User: The target is lactoylglutathione lyase: MNTIGIGHINMRAPRAMLDRLYDFYTTVVGLKNGERPPFARFGYWLYAGDADVVHLLEASPDEERLVNVVTTIDHVAFKCEGLHAFESRLKQLGVAYKVTKIPLTGQDQLVVKDPAGNLVELNFASAGD

The starting binder is a nanobody, numbered sequentially like the target: QVQLQESGGGLVQAGGSLRLSCAASGRTFSIAIMGWFRQAPGTEREFVAAINRGDGSTYYADSVKGRFTISIDKAKNTVYLQMNSLKPEDTAVYYCAAAVRTGLMQYEEYWGQGTQVTVSS

Structure prediction before any mutation:
Amino acid sequence: MNTIGIGHINMRAPRAMLDRLYDFYTTVVGLKNGERPPFARFGYWLYAGDADVVHLLEASPDEERLVNVVTTIDHVAFKCEGLHAFESRLKQLGVAYKVTKIPLTGQDQLVVKDPAGNLVELNFASAGD
Amino acid sequence: QVQLQESGGGLVQAGGSLRLSCAASGRTFSIAIMGWFRQAPGTEREFVAAINRGDGSTYYADSVKGRFTISIDKAKNTVYLQMNSLKPEDTAVYYCAAAVRTGLMQYEEYWGQGTQVTVSS
């Protein structure tokens, strides 16, 4: 038996924050809104290519979902292409971010916070991309 | 803390082959990348090859593509560099290196003491 990869991450938030997360992950990270089963609870499935890598689900009324807190989950990482295009988009949107180079290989990494305070890492396959 | 020990260097005729090994010890579970650099006399240290420990992705300098192959044995925390079709210009001290991830966007580099590879014409 073996695990063959990560399927998705799921984020739950009240509607207002959920819509801000939707905007961030589609506009900043570049995921695409796509098909989602007709669940009773409102949400989105966001795609990288054919994979629904991020699920957003509206939190129930009695559910507390804290923002801007440190948990044991430090960040989520995406494999990306086109560092310059991402930087241009982030600058245009006025979104703060940091870029660094991975030692030895020189590949670029970009880190940004989503509206809930979660750290998002974008990893680029080629140095200087 | 990580310590790196190279082996497998030596003298070989042009067209020949050598296999370098680098064994990592210490807190090896934090190693993200292992690789090889080389330095010939009077030159700066240059990148040769690297492997991502997690997903196995490999990276090569243009000067060695098709001739050198990097691989890793995760259980032994040992990286190998198979060097084929060696040329006199491959003559150098070969250094093993490791990048240990210590936090978000933060890494520490560790280096071996080097092993001499000499390719005679």

Reply: All structures and binding effects here are computed estimates, untested by experiment.

User: My colleague thinks mutating the binder's alanine 50 to tyrosine and leucine 104 to asparagine weakens binding. Is that true?

Reply: Yes, predicted binding is far weaker, and the start remains the current lead. Binder Leu104, in CDR3, rests against target His75, Val111 and Leu119, while Ala50, in CDR2, grazes target Thr105. The variant has no reliable pose, so I can only suspect crowding by tyrosine or a polar amide misplaced on a greasy patch.

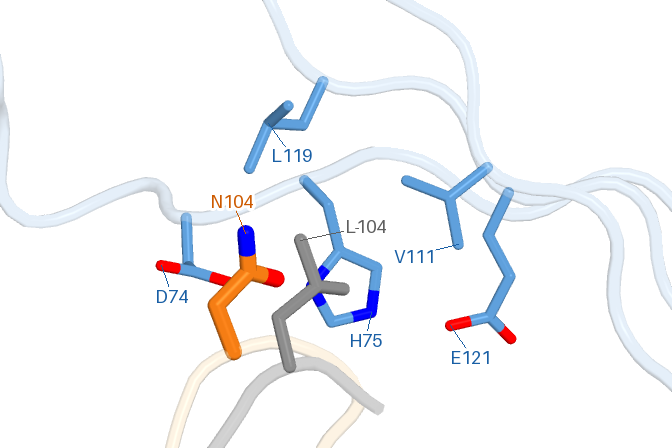
Binder leucine 104 to asparagine near target His75, Val111 and Leu119, with old side chains gray, new ones orange and target residues blue. The close-ups each come from a single predicted structure, whose polar contacts are dashed; the text counts only contacts that most of the models share.

User: Can isoleucine 33 to alanine, leucine 104 to alanine and methionine 105 to glycine be regarded as beneficial?

Reply: Yes, the set is predicted to be beneficial and becomes the current lead. Binder Ala33, in CDR1, keeps target Leu104 but releases Thr105. Ala104 still touches target His75 and Leu119 and adds a backbone hydrogen bond to Asp74. Gly105 trades methionine's packing on target Lys98, Val99, Thr100 and Val111 for a backbone bond to Glu121.

Elsewhere, binder Ala50 settles against target Leu104 and Thr105, Asn52 bonds to target Gln107, and Asp55 loses its salt bridge to target Lys79. Smaller side chains may let the backbone approach more closely, though no single mutation can be credited.

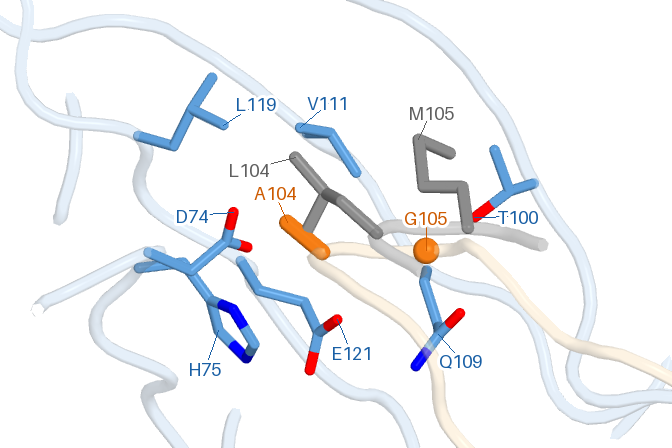
Binder leucine 104 to alanine and methionine 105 to glycine, with target Asp74, His75 and Glu121.

User: What is your verdict on tyrosine 59 to phenylalanine with arginine 101 to serine: help, hindrance or neither?

Reply: A predicted help, and both are carried forward. In CDR2, Phe59 keeps the ring against target Thr105 and Gln107, giving up hydrogen bonds to Gln107 and the Ala125 backbone, plus a contact with Ala127. Neither Arg101 in the lead nor its replacement touches the target steadily. The contacts don't explain the gain.

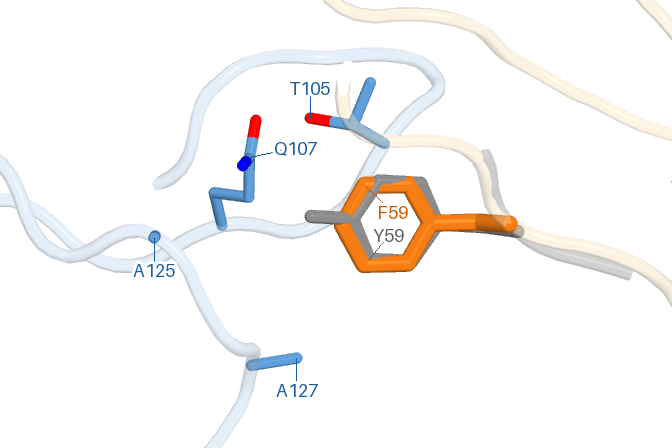
Binder tyrosine 59 to phenylalanine beside target Thr105, Gln107 and Ala125.

User: Would the binder do better or worse with isoleucine 51 to leucine, alanine 97 to proline, glycine 103 to asparagine and tyrosine 107 to leucine?

Reply: Far worse, by prediction, with no dependable pose. In the current lead, binder Tyr107 lies against target Ile102, Pro103 and Gln109, hydrogen bonding to the last, which leucine's side chain cannot do. Proline might also distort the start of CDR3, where Ala97 meets target Leu104. Binder Ile51 and Gly103 only brush the target.

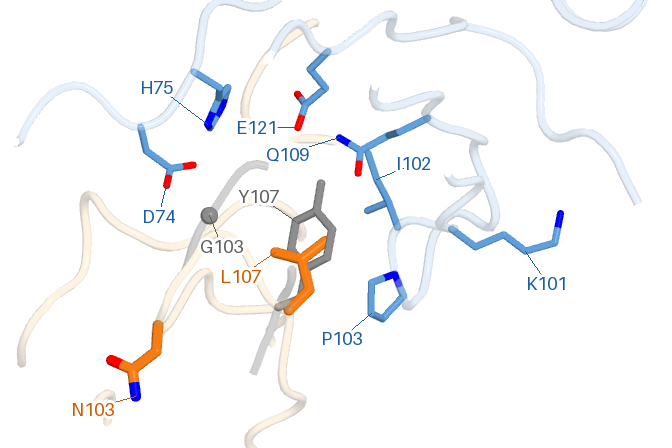
Binder tyrosine 107 to leucine and glycine 103 to asparagine, with target Asp74, Ile102, Pro103 and Gln109.

User: Are alanine 33 to glutamate, alanine 98 to leucine, alanine 104 to serine and tyrosine 107 to proline likely to make the binder stickier?

Reply: No, it is expected to be much less sticky, and no convincing pose emerges. Glu33 would put charge beside the target's hydrophobic Leu104, which binder Ala98 scarcely touches. Ser104 would bring a hydroxyl toward target Val111 and Leu119, and Pro107 removes the aromatic ring. Any of these could contribute.

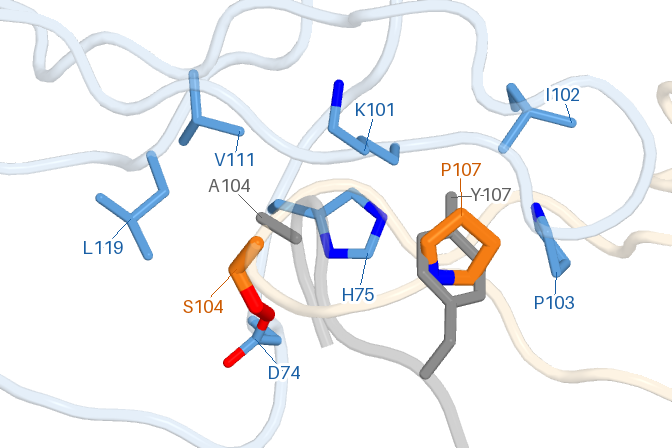
Binder alanine 104 to serine and tyrosine 107 to proline, with target His75, Ile102, Pro103 and Val111.

User: My colleague expects tighter binding from glycine 35 to glutamate, isoleucine 51 to valine, serine 57 to lysine and glycine 103 to aspartate. Is that so?

Reply: No, predicted binding is far poorer, without a trustworthy pose. Binder Ile51 has little contact to lose, but lysine replaces Ser57, which hydrogen bonds to target Gln107. Glu35 would sit near target Leu104, and Asp103 near the target's acidic Asp74 and Glu121. Buried charge and repulsion are plausible costs.

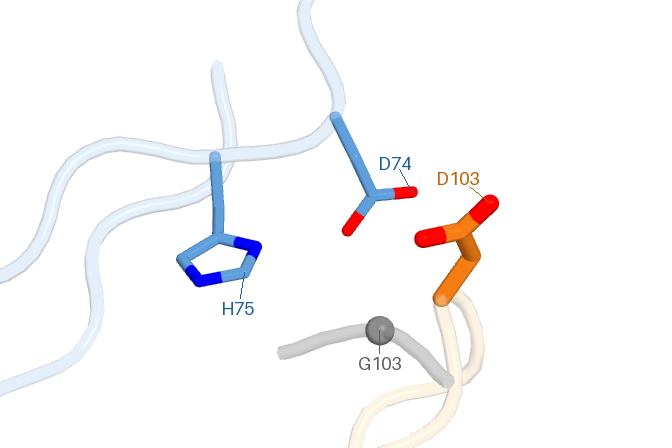
Binder glycine 103 to aspartate, laid onto the current lead's pose beside target Asp74 and His75.

User: Is there a benefit in asparagine 52 to aspartate, phenylalanine 59 to tyrosine, alanine 104 to isoleucine and glycine 105 to methionine?

Reply: No, the set is predicted to be strongly detrimental. Binder Asp52 keeps its bond to target Gln107 and Tyr59 regains the Ala125 backbone, though Ser57 loses Gln107. Ile104 and Met105 pack against target Val111 and its neighbours, but the backbone bonds to Asp74, His75 and Glu121 vanish. Bulk here may hold CDR3 away from those partners.

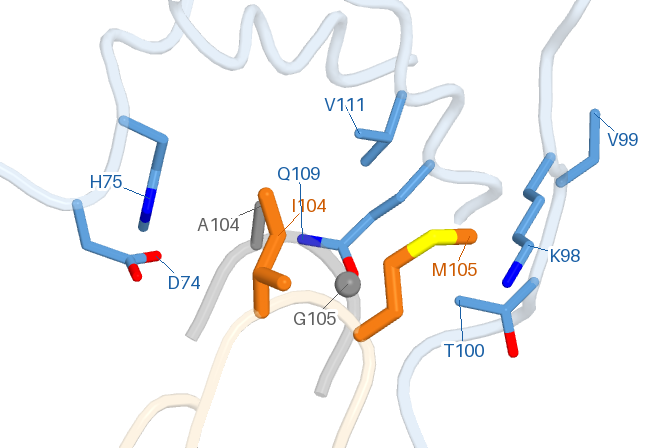
Binder alanine 104 to isoleucine and glycine 105 to methionine, with target Asp74, His75, Thr100 and Val111.

User: Do glycine 35 to arginine and phenylalanine 59 to leucine help, hinder or neither?

Reply: They are a large predicted hindrance, leaving no credible pose. Arginine puts a long, charged side chain where binder Gly35 just brushes target Leu104, and leucine removes the ring lying on target Thr105 and Gln107. Their effects can't be separated.

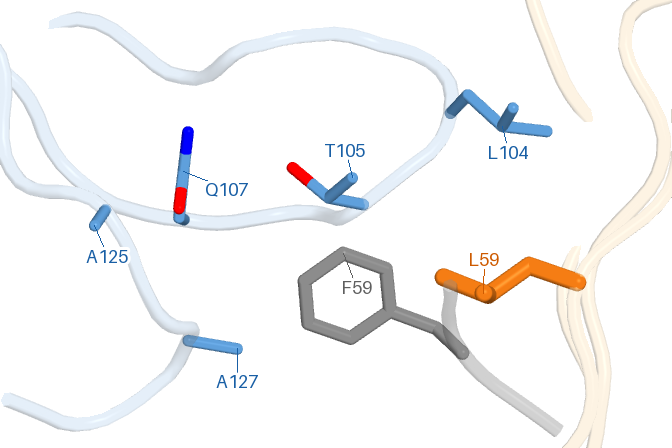
Binder phenylalanine 59 to leucine near target Thr105 and Gln107.

User: Would phenylalanine 59 to leucine, alanine 98 to serine and glycine 105 to tyrosine bind better or worse than the current lead?

Reply: Much worse, in the prediction. Binder Leu59 keeps target Thr105 but loses Gln107, while Ser98 stays marginal. Tyr105 packs on target Thr100, Val111 and Glu121 and hydrogen bonds to Glu121, yet binder Ala104 loses its backbone bonds to Asp74 and His75, and its His75 packing. The new ring may prop the loop away.

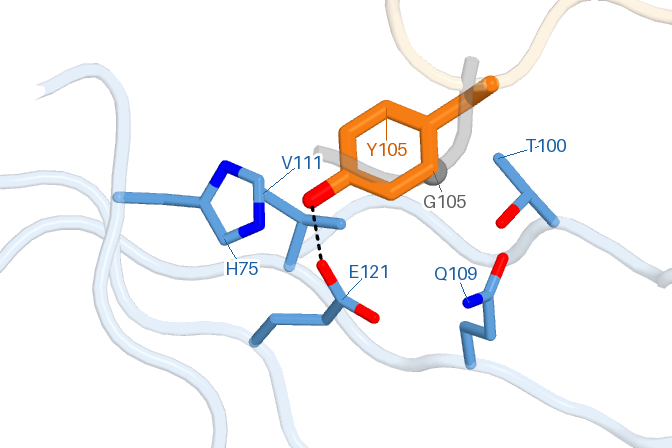
Binder glycine 105 to tyrosine among target Thr100, Val111 and Glu121.

User: Are alanine 98 to tryptophan, threonine 102 to isoleucine, glycine 103 to serine and glutamate 109 to leucine likely to add stickiness?

Reply: Yes, the binder is predicted to be stickier, and all four CDR3 mutations join the current lead. Ser103 hydrogen bonds to target Asp74, which glycine only grazed. Leu109 keeps glutamate's contact with target Pro103 and adds Leu104, a good hydrophobic match. Trp98 hardly touches the target and Ile102 has no lasting contact, so the new interactions are plausible but unisolated causes.

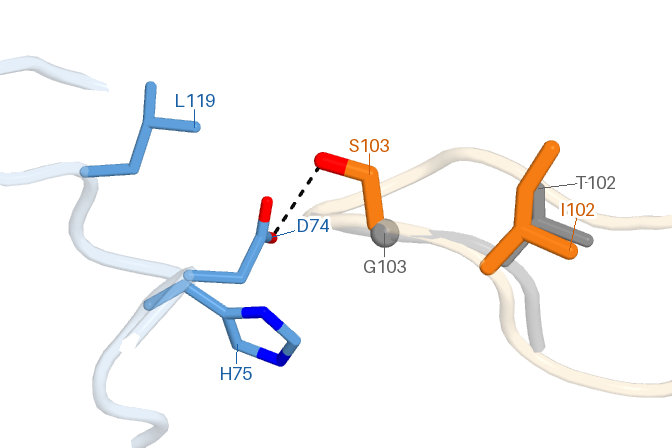
Binder glycine 103 to serine and threonine 102 to isoleucine, with target Asp74 and His75.

User: My colleague suspects alanine 33 to valine with glycine 105 to serine binds more poorly. Is that true?

Reply: Yes, predicted binding falls sharply. Binder Val33 adds target Ile102 and Thr105 to its Leu104 contact, and Ser105 adds Thr100 while keeping the backbone bond to Glu121. Binder Asp55 gains a bond to target Gln107, but Ala99 loses target Leu104. The contacts don't readily explain such a drop, though both sites may be cramped.

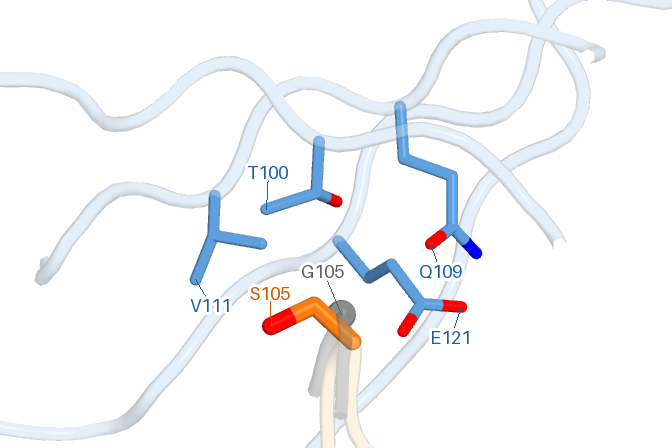
Binder glycine 105 to serine beside target Thr100 and Glu121.

User: Can methionine 34 to isoleucine with phenylalanine 59 to valine be considered beneficial?

Reply: No, the pair is predicted to be detrimental. Binder position 34 only skims target Leu104 either way. Val59 keeps target Thr105 but loses Gln107 and Ala127, which Phe59 reaches in the current lead. Binder Asp55 bonds to Gln107, apparently without making up for the ring.

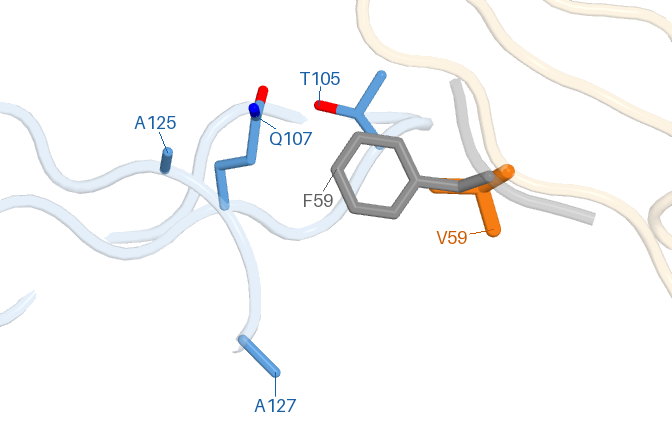
Binder phenylalanine 59 to valine near target Thr105, Gln107 and Ala127.

User: What is your verdict on phenylalanine 29 to tyrosine, asparagine 52 to glutamate and phenylalanine 59 to tyrosine?

Reply: A major hindrance to predicted binding. Binder position 29 stays out of steady contact. Glu52 touches target Gln107 without asparagine's hydrogen bond, and Ser57 loses its bond there too. Tyr59 gains one but leaves target Ala127, and binder Ala104 loses its backbone bond to His75. Disturbing the network around Gln107 may shift the whole fit.

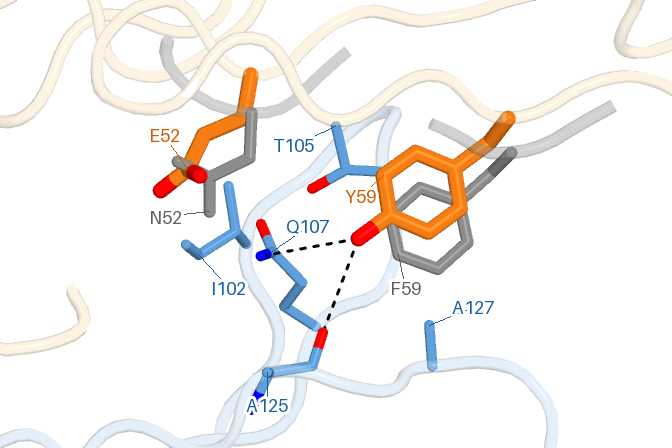
Binder phenylalanine 59 to tyrosine and asparagine 52 to glutamate, with target Thr105, Gln107 and Ala127.

User: Would asparagine 52 to leucine, serine 103 to threonine and alanine 104 to serine bind better or worse?

Reply: Far worse, as modelled, with no reliable pose. Leucine's side chain cannot replace binder Asn52's bond to target Gln107. Threonine adds a methyl where Ser103 meets target Asp74, and Ser104 brings polarity toward target Val111 and Leu119. The culprit is uncertain.

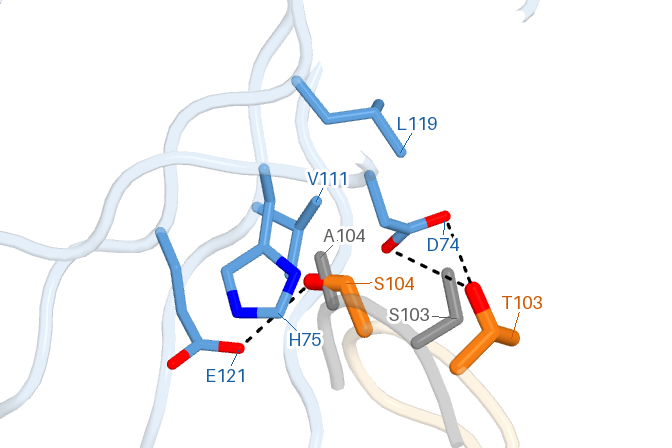
Binder alanine 104 to serine and serine 103 to threonine, with target Asp74, Val111 and Leu119.

User: Are alanine 50 to tryptophan, isoleucine 51 to asparagine, alanine 104 to tyrosine and leucine 109 to tryptophan likely to make it stickier?

Reply: No, it is predicted to be far less sticky, and the pose is unresolved. Binder Ile51 is peripheral, but large rings replace Ala50 and Leu109, both against target Leu104, and Ala104, against target His75, Val111 and Leu119. Overcrowding seems plausible.

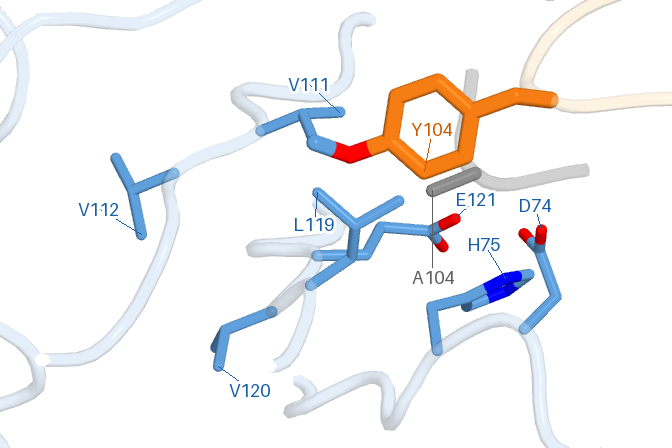
Binder alanine 104 to tyrosine near target His75, Val111 and Leu119.

User: Which design is best overall?

Reply: The one from the tenth trial, which also carries the second and third trials' mutations: QVQLQESGGGLVQAGGSLRLSCAASGRTFSIAAMGWFRQAPGTEREFVAAINRGDGSTFYADSVKGRFTISIDKAKNTVYLQMNSLKPEDTAVYYCAWAVSISAGQYELYWGQGTQVTVSS

It is predicted to bind far better than the start, with moderate confidence in its interface.

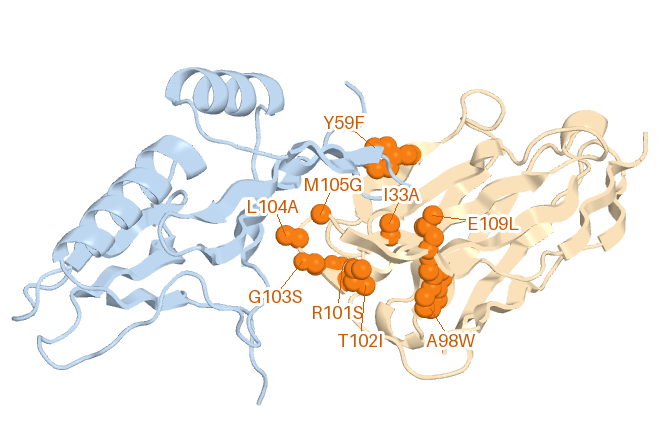
The final complex, with the target pale blue, the binder pale orange and side chains differing from the start as orange spheres.

User: What does this target want from a binder?

Reply: The predictions favor a nonpolar cradle for target Leu104, formed by binder Ala33, Phe37, Ala50, Ala97, Ala99 and Leu109. They favor small residues in CDR3: Ser103 bonding to target Asp74, and Ala104 and Gly105 offering their backbone to Asp74, His75 and Glu121. Binder Tyr107 covers target Ile102 and Pro103 and bonds to Gln109, while binder Asn52 and Ser57 bond to target Gln107 beside the Phe59 ring.

Although mutations always come in groups, the predictions argue against bulk at binder positions 33, 50, 104 and 105, charge near target Leu104 or negative charge near Asp74, and losing the rings at binder positions 59 and 107.